Editing a minibinder against a Desulfobacteraceae cold shock domain-containing protein

Target sequence: MMKGTVDSYSEQKGFGFIKQDDGEKTFFYRTSINMSGYRTLNIGDRVRFELKASVRGPEAIEVTKI

Starting binder sequence: MSKKRKRKLRKKVEKFFSKDYHKFRTKYLEALYKLGDDSSPEEDAKVFKKEFKEFLKKVVKFLKKQPKEDREEQLKMIIELLLQ

Modelled complex:
């Protein structure tokens, strides 16, 4: 489990970027946000997340506002 | 082509793809975000086309580094990965 800060987010386009606490940046899709009811994040929000590895490269999943 | 040879070719393809497709996707999404929420489909497509063209140049460069007899099979593998 990793932690980071929301660097950018577009609800309409359906993706954003997290700046990990270790300094690396990773993207996430809106559908990977864990929030009841309404999937929104704001720039600067603290989040925890998992990195999903794939042949297409890593992405953040299970993104949860903390 | 033997199972062992084909597996060797696929490992090379997957290493290339996971690195350079990821770079393409990241650059595309960054550029798409910079357009703003009110961008048109035409503007979005232009950004995609630009970044994807740069990725295709990397595919050509990768294939040119491979033995000529391997290129057709590795291209097929790259196409399969793109279509997933």

The target was a cold shock domain-containing protein from a Desulfobacteraceae bacterium, possibly a single domain of it, and the binder was an 84-residue helical minibinder. The site centred on the target's aromatic strand residues Phe15, Phe17 and Phe27. On one side lay a polar edge with Ser8, Ser10, Gln12 and Lys13, and on the other a loop carrying Val55, Arg56 and Gly57. The binder's first helix ran across all three regions.

All structures and binding effects described here were predicted by computation, and none was measured. Each variant was built on and compared with the baseline, meaning the best design up to that point.

Variant 1 combined R25W and S39Q. Binder Arg25, in the first helix, had rested against target Phe27 and Arg56, hydrogen-bonded to the backbone of Arg56 and Gly57, and formed a salt bridge with Glu59. Binder loop residue Ser39 had hydrogen-bonded to target Lys13. Predicted affinity after the pair was greatly reduced. Gln39 kept its hydrogen bond, but Trp25 touched only target Arg56, and binder Ser18 lost its backbone bond to target Val55. The bulky indole may have disturbed the fit against that loop.

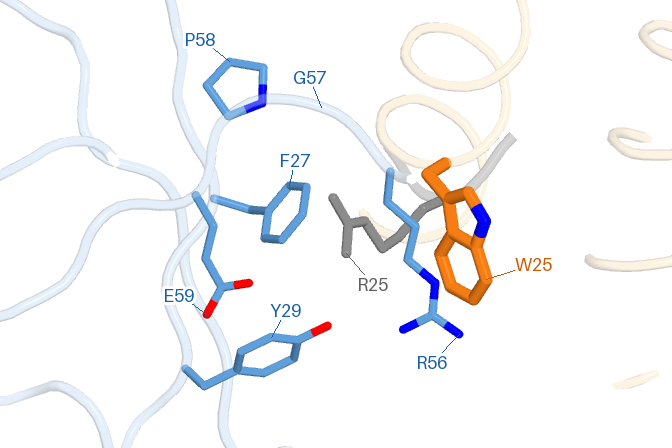
R25W near target Phe27, Arg56 and Glu59, with the old side chain in gray, the new one in orange and target residues in blue. In every panel, a dashed line is a polar contact in that particular model; the description keeps to bonds found in a majority of the models.

Variant 2 carried D37L, in the loop after the first helix. Binder Asp37 had hydrogen-bonded to target Ser10 and leaned on Gln12. In silico, the edit lowered affinity for the target. Leu37 touched both residues and made a backbone hydrogen bond to Gln12, but its nonpolar side chain could not bond to the Ser10 hydroxyl, which probably accounted for the loss.

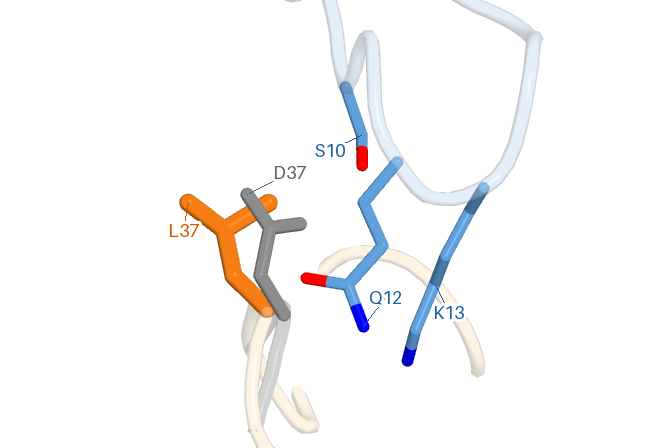
D37L beside target Ser10, Gln12 and Lys13.

Variant 3 carried D37W, again replacing the aspartate that met target Ser10 and Gln12. The prediction marked it as a likely setback. Trp37 kept contact only with Gln12. Two different hydrophobic residues had now given up the Ser10 hydrogen bond and fared worse, suggesting that this edge preferred a polar partner.

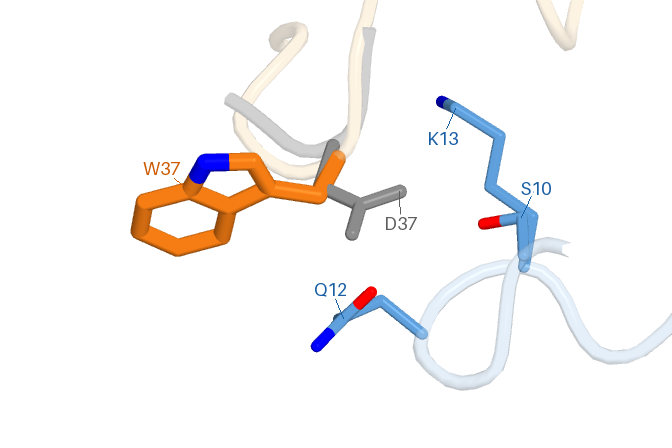
D37W beside target Ser10, Gln12 and Lys13.

Variant 4 introduced Y33Q, late in the first helix. Binder Tyr33 had covered target Ser8, Tyr9, Ser10 and Phe15. Computed affinity after the edit was reduced. Gln33 hydrogen-bonded to target Ser8 and the Phe15 backbone and touched Phe15 and Phe17. These new bonds apparently did not make up for the broad cover of a ring, perhaps because polar groups must shed water to form them.

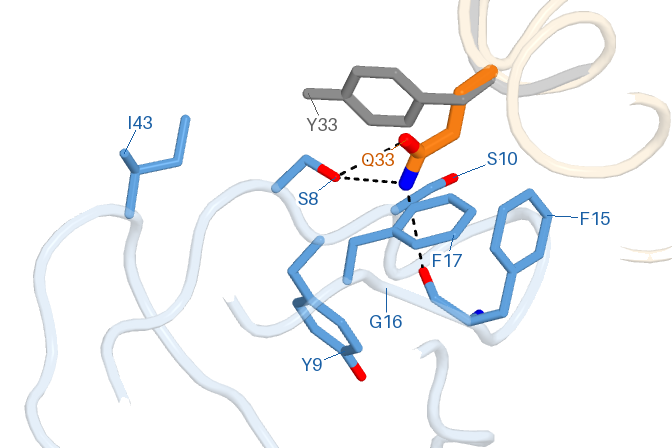
Y33Q among target Ser8, Tyr9, Ser10, Phe15 and Phe17.

Variant 5 paired R25D with Y33W. Binder Arg25 had engaged target Phe27, Arg56, Gly57 and Glu59, while Tyr33 had lain over target Ser8 to Ser10 and Phe15. In silico, the pair lowered affinity sharply. The binder could not be placed reliably, so no contacts were available to explain the result or divide it between the edits.

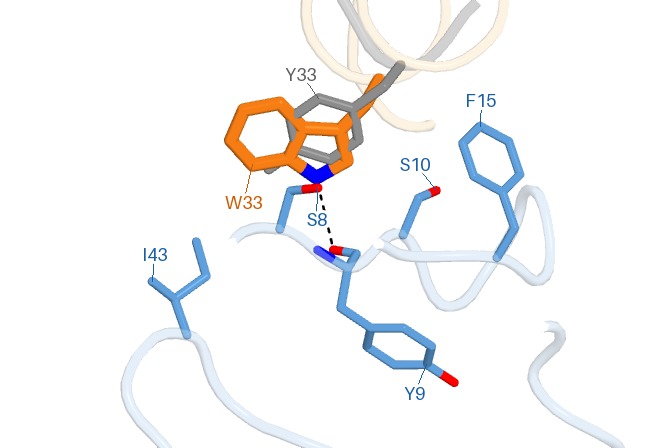
Y33W with target Ser8, Tyr9, Ser10 and Phe15.

Variant 6 made S18W and H22Y in the first helix. Binder Ser18 had sat against target Val55, bonded backbone to backbone, and His22 had touched target Phe27, Gly57 and Pro58. The pair was predicted to be a major setback. No dependable binding arrangement emerged. Both edits added bulk close to the target loop, so crowding was a plausible but unconfirmed cause.

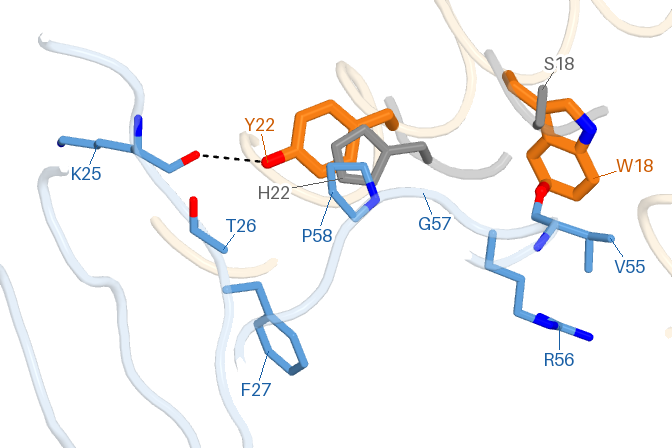
S18W and H22Y with target Phe27, Val55, Gly57 and Pro58.

Variant 7 reversed a charge in the first helix with E30K. Binder Glu30 had touched target Phe17 and formed a salt bridge with Lys25. Predicted affinity was essentially unchanged, and the starting design remained the baseline. Lys30 still lay against target Phe17, and binder Leu32 gained a backbone hydrogen bond to target Lys13. The lost salt bridge seemed to be worth little, as is common for ion pairs open to water.

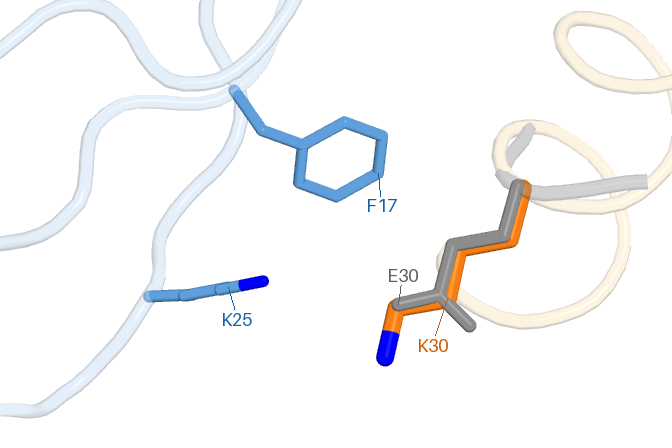
E30K next to target Phe17 and Lys25.

Variant 8 combined T26W and Y33M. Binder Thr26, in the first helix, had touched only target Phe17, and Tyr33 had covered target Ser8 to Ser10 and Phe15. In silico, the pair raised affinity, and both edits entered the baseline. Trp26 spread over target Phe17, Lys25, Thr26 and Phe27, while Met33 kept the tyrosine's partners and added target Phe17. Fuller coverage of the aromatic face probably helped, although neither edit could be credited alone.

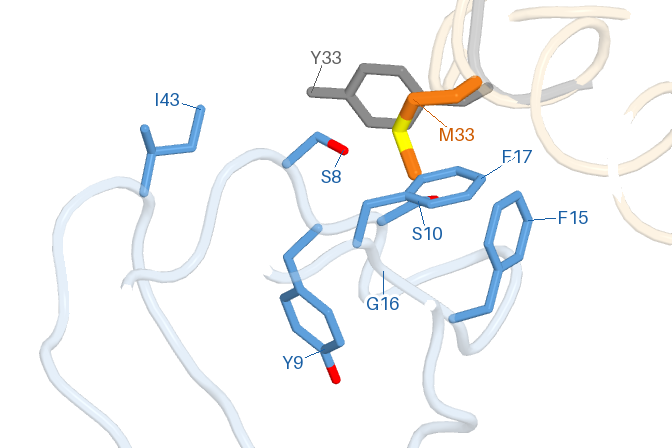
Y33M among target Ser8, Tyr9, Ser10, Phe15 and Phe17.

Variant 9 combined R25E and M33Y. Binder Arg25 had contacted target Phe27, Arg56 and Gly57 and paired with Glu59, while Met33 had spanned target Ser8 to Ser10, Phe15 and Phe17. The prediction made this a likely improvement, and both edits were carried forward alongside Trp26. Glu25 stayed against target Phe27 and hydrogen-bonded to Tyr29, which binder Leu29 now also reached. The restored Tyr33 covered target Ser8, Ser10 and Phe15. The Tyr29 contacts, the returning ring or both may have outweighed having Glu25 near the similarly charged target Glu59.

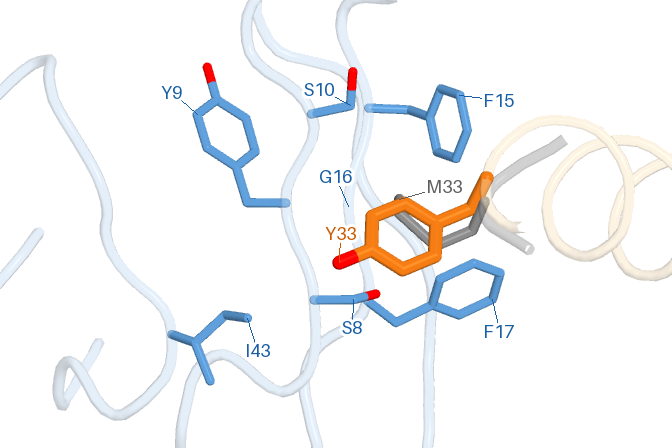
M33Y among target Ser8, Ser10, Phe15 and Phe17.

Variant 10 carried E30D and D37Q. In this baseline, binder Glu30 had touched only target Phe17, and Asp37 had hydrogen-bonded to target Ser10 and, through the backbone, to Gln12. Modelled affinity was about the same, so neither edit was kept. Asp30 retained its contact, while Gln37 kept only the backbone bond to Gln12. The Ser10 bond was evidently dispensable here, hinting that polarity at position 37 mattered more than that particular bond.

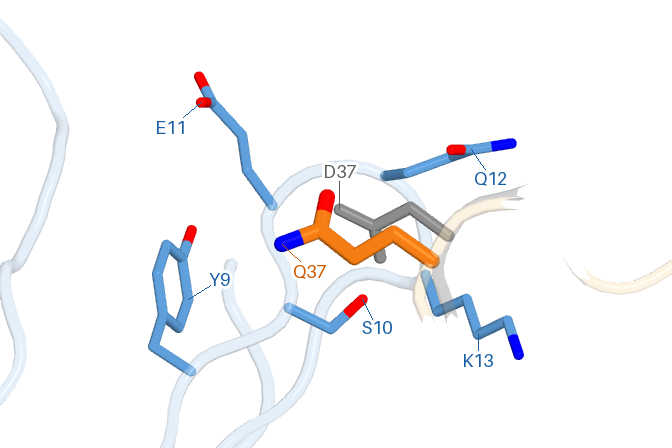
D37Q beside target Ser10, Gln12 and Lys13.

Variant 11 paired S18P with E25R. Binder Ser18 had shared a backbone hydrogen bond with target Val55, and Glu25 had met target Phe27 and Tyr29. In silico, the pair lowered affinity. Arg25 recovered its salt bridge to target Glu59 and bonded to the backbone from Arg56 to Pro58, but no longer bonded to Tyr29 as the glutamate had. Pro18 touched Val55 without the backbone bond. Proline lacks an amide hydrogen and strains helices, so it was a reasonable suspect, though the arginine could also have contributed.

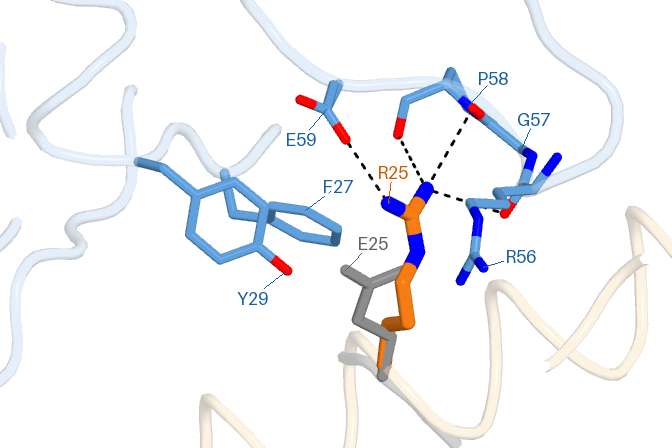
E25R near target Phe27, Tyr29, Arg56 and Glu59.

Variant 12 combined E25M and G36Y. Binder Glu25 had contacted target Phe27 and Tyr29, and Gly36, just past the first helix, had made a backbone hydrogen bond to target Lys13. A large setback was predicted. The complex was too uncertain for its contacts to be read. Methionine could not have reproduced the glutamate's hydrogen bonding, and tyrosine may have resisted a turn that glycine allowed, but both ideas remained conjecture.

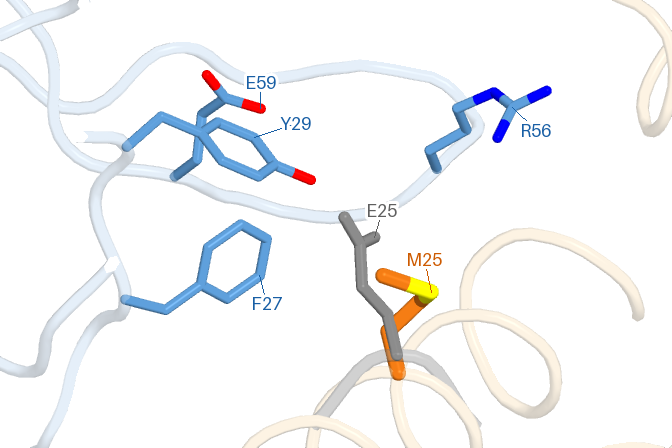
E25M with target Phe27, Tyr29, Arg56 and Glu59.

Variant 13 made L32Y and L35Q at the end of the first helix. Binder Leu32 had lain against target Lys13 and Phe15, with a backbone bond to Lys13, which Leu35 had only grazed. Predicted affinity was greatly reduced. The new residues kept much the same contacts, but target Lys13 lost its hydrogen bond with binder Ser39 and its salt bridge with binder Asp44, and binder Leu29 left target Phe17. The edits appeared to have unsettled the arrangement around Lys13.

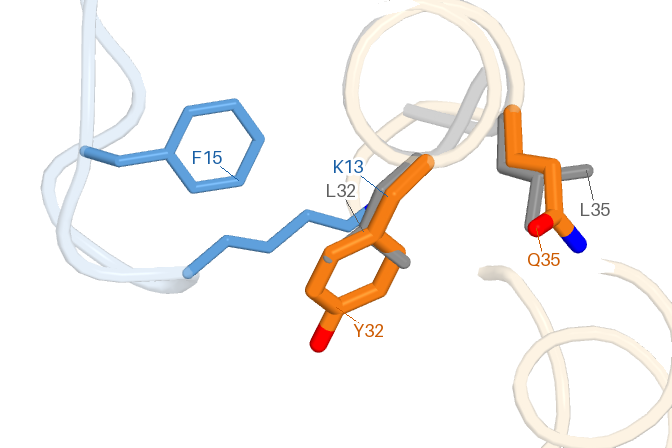
L32Y and L35Q beside target Lys13 and Phe15.

Variant 14 combined E25D and L29G. Binder Glu25 had reached target Phe27 and Tyr29, and Leu29, a helical turn away, had sat among target Phe15, Phe17, Phe27 and Tyr29. In silico, the pair lowered affinity severely. No trustworthy placement of the binder was found. Glycine would have removed a central hydrophobic side chain and loosened the helix, a likely cause, though the shorter acid at position 25 could not be excluded.

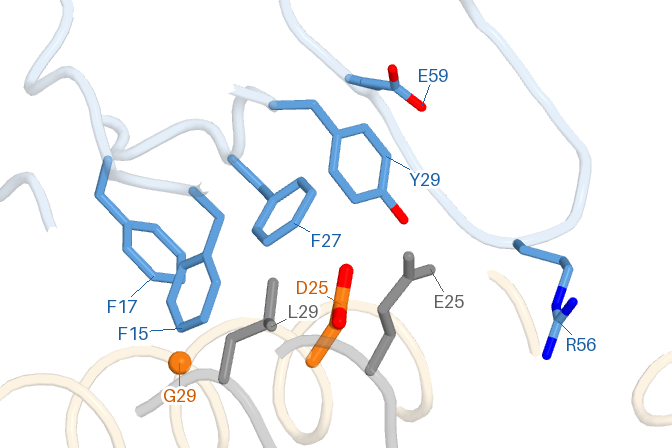
L29G and E25D with target Phe15, Phe17, Phe27 and Tyr29.

Variant 15 carried L32Q and L83I. Binder Leu32 had contacted target Lys13 and Phe15, while Leu83, in the third helix, had just brushed target Arg56. The pair was predicted to be a wash and was not retained. Gln32 kept the Phe15 contact and the backbone bond to Lys13 and added another hydrogen bond to that lysine. Ile83 made no lasting contact. Position 32 seemed able to accept a flexible polar residue near leucine's size.

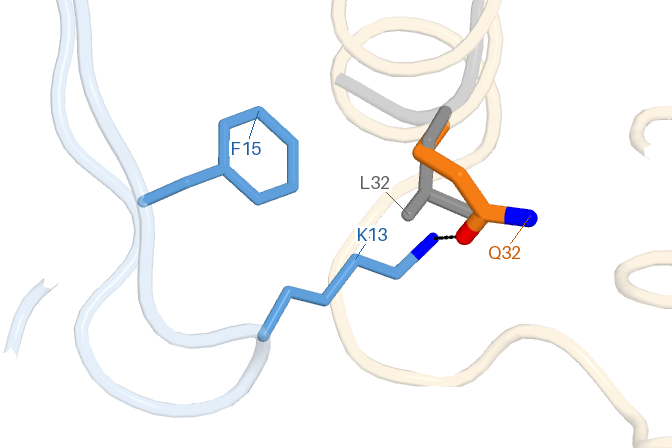
L32Q beside target Lys13 and Phe15.

Variant 16 introduced W26F. Binder Trp26 had covered target Phe17, Lys25, Thr26 and Phe27. Computed affinity after the edit was improved, and Phe26 joined the baseline. It kept target Phe17, Lys25 and Phe27 but no longer reached Thr26. No added contact explained the gain, though the smaller ring may have settled more comfortably against the target's phenylalanines.

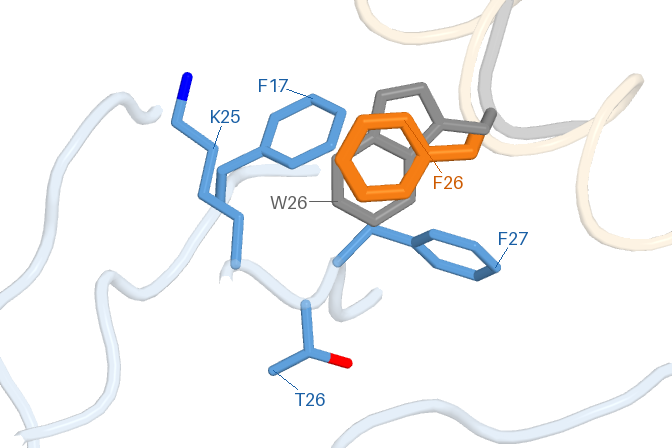
W26F against target Phe17, Lys25, Thr26 and Phe27.

Variant 17 introduced F26V, replacing the binder ring that had met target Phe17, Lys25 and Phe27. In silico, the edit lowered affinity. Val26 touched both phenylalanines but fell short of Lys25, and binder His22 lost a hydrogen bond to the backbone of target Pro58. Valine was probably too small, making phenylalanine the best fit of the three sizes compared directly.

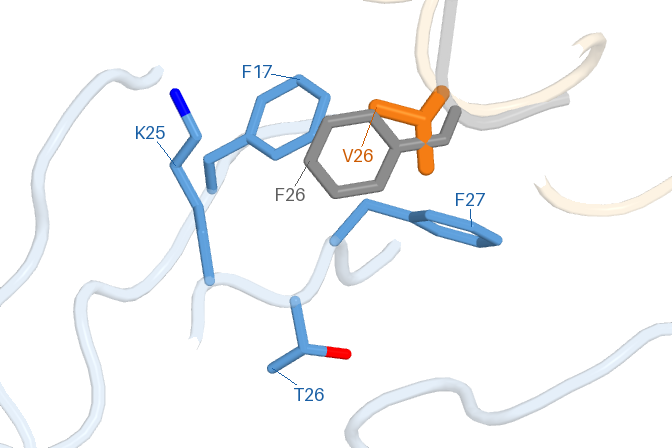
F26V against target Phe17, Lys25, Thr26 and Phe27.

Variant 18 combined H22V and L81H. Binder His22 had touched target Phe27, Gly57 and Pro58 and bonded to the Pro58 backbone. Binder Leu81, in the third helix, had rested on target Val55 with a backbone bond to Arg56. The prediction pointed to a major setback. Val22 touched target Val55, Gly57 and Pro58 but lost Phe27 and the hydrogen bond, and His81 had no stable contact. Binder Glu14, Phe17 and Ser18 also lost interactions with target Val55 or Arg56, suggesting a general loosening around that loop.

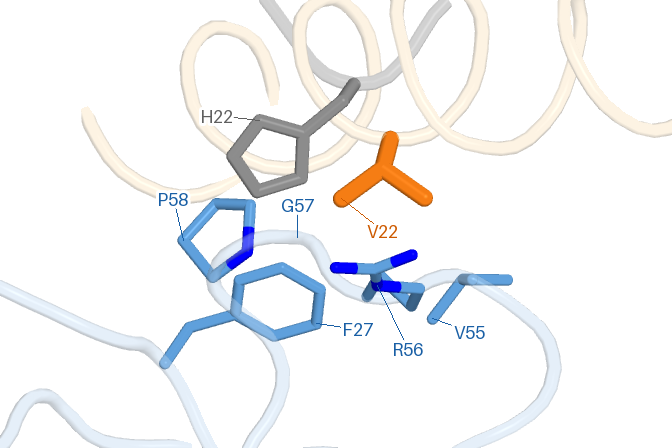
H22V near target Phe27, Val55, Gly57 and Pro58.

Variant 19 paired E30I with Y33F. Binder Glu30 had touched target Phe17, and Tyr33 had covered target Ser8 to Ser10 and Phe15. Predicted affinity was greatly reduced. Both new residues kept those partners, although binder Leu29 lost target Tyr29 and binder Phe17 lost target Arg56. These modest shifts did not readily explain so large a drop, and neither edit was tested alone.

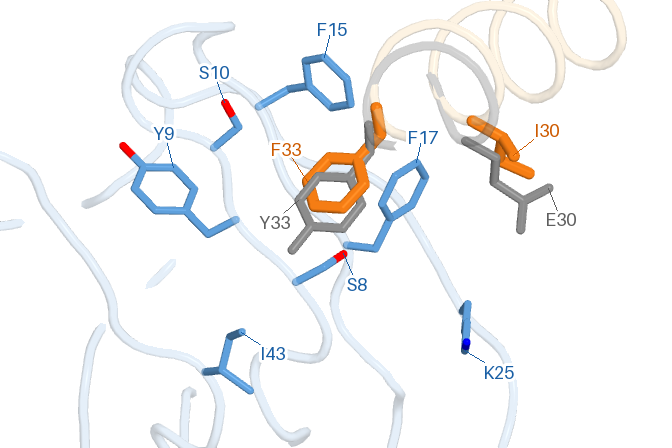
Y33F and E30I with target Ser8, Ser10, Phe15, Phe17 and Lys25.

The best design overall was variant 16, which differed from the start by R25E and T26F, position 33 having returned to tyrosine. It was predicted to bind far better than the starting design, and its interface was modelled with confidence.

Final binder sequence: MSKKRKRKLRKKVEKFFSKDYHKFEFKYLEALYKLGDDSSPEEDAKVFKKEFKEFLKKVVKFLKKQPKEDREEQLKMIIELLLQ

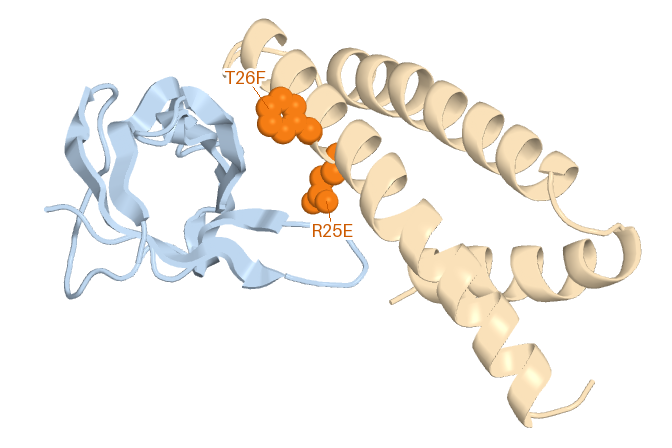
The whole final complex, with the target in pale blue, the binder in pale orange and the side chains changed by R25E and T26F as orange spheres.

Taken together, the predictions favored a helix that laid well-sized hydrophobic side chains over target Phe15, Phe17 and Phe27. The clearest evidence came from binder position 26, where phenylalanine outperformed both tryptophan and valine, and position 33, where tyrosine outperformed glutamine. Leu29 sat between them at the centre of the patch. At position 25 the favored design had a glutamate bonded to target Tyr29, although its benefit was never isolated.

At the flanks, the predictions favored keeping binder Ser18, His22 and Leu81 against target Val55 to Pro58, a polar residue at position 37, and the arrangement of binder Gly36, Ser39 and Asp44 around target Lys13. Lysine or aspartate at position 30 and glutamine at position 32 appeared to be tolerated. The predictions argued directly against large hydrophobic residues at 37. On the weaker evidence of paired edits, they also argued against proline or tryptophan at 18, replacing His22 or Leu81, tryptophan, methionine or aspartate at 25, glycine at 29, tyrosine at 32 or 36, and the combination of Ile30 with Phe33.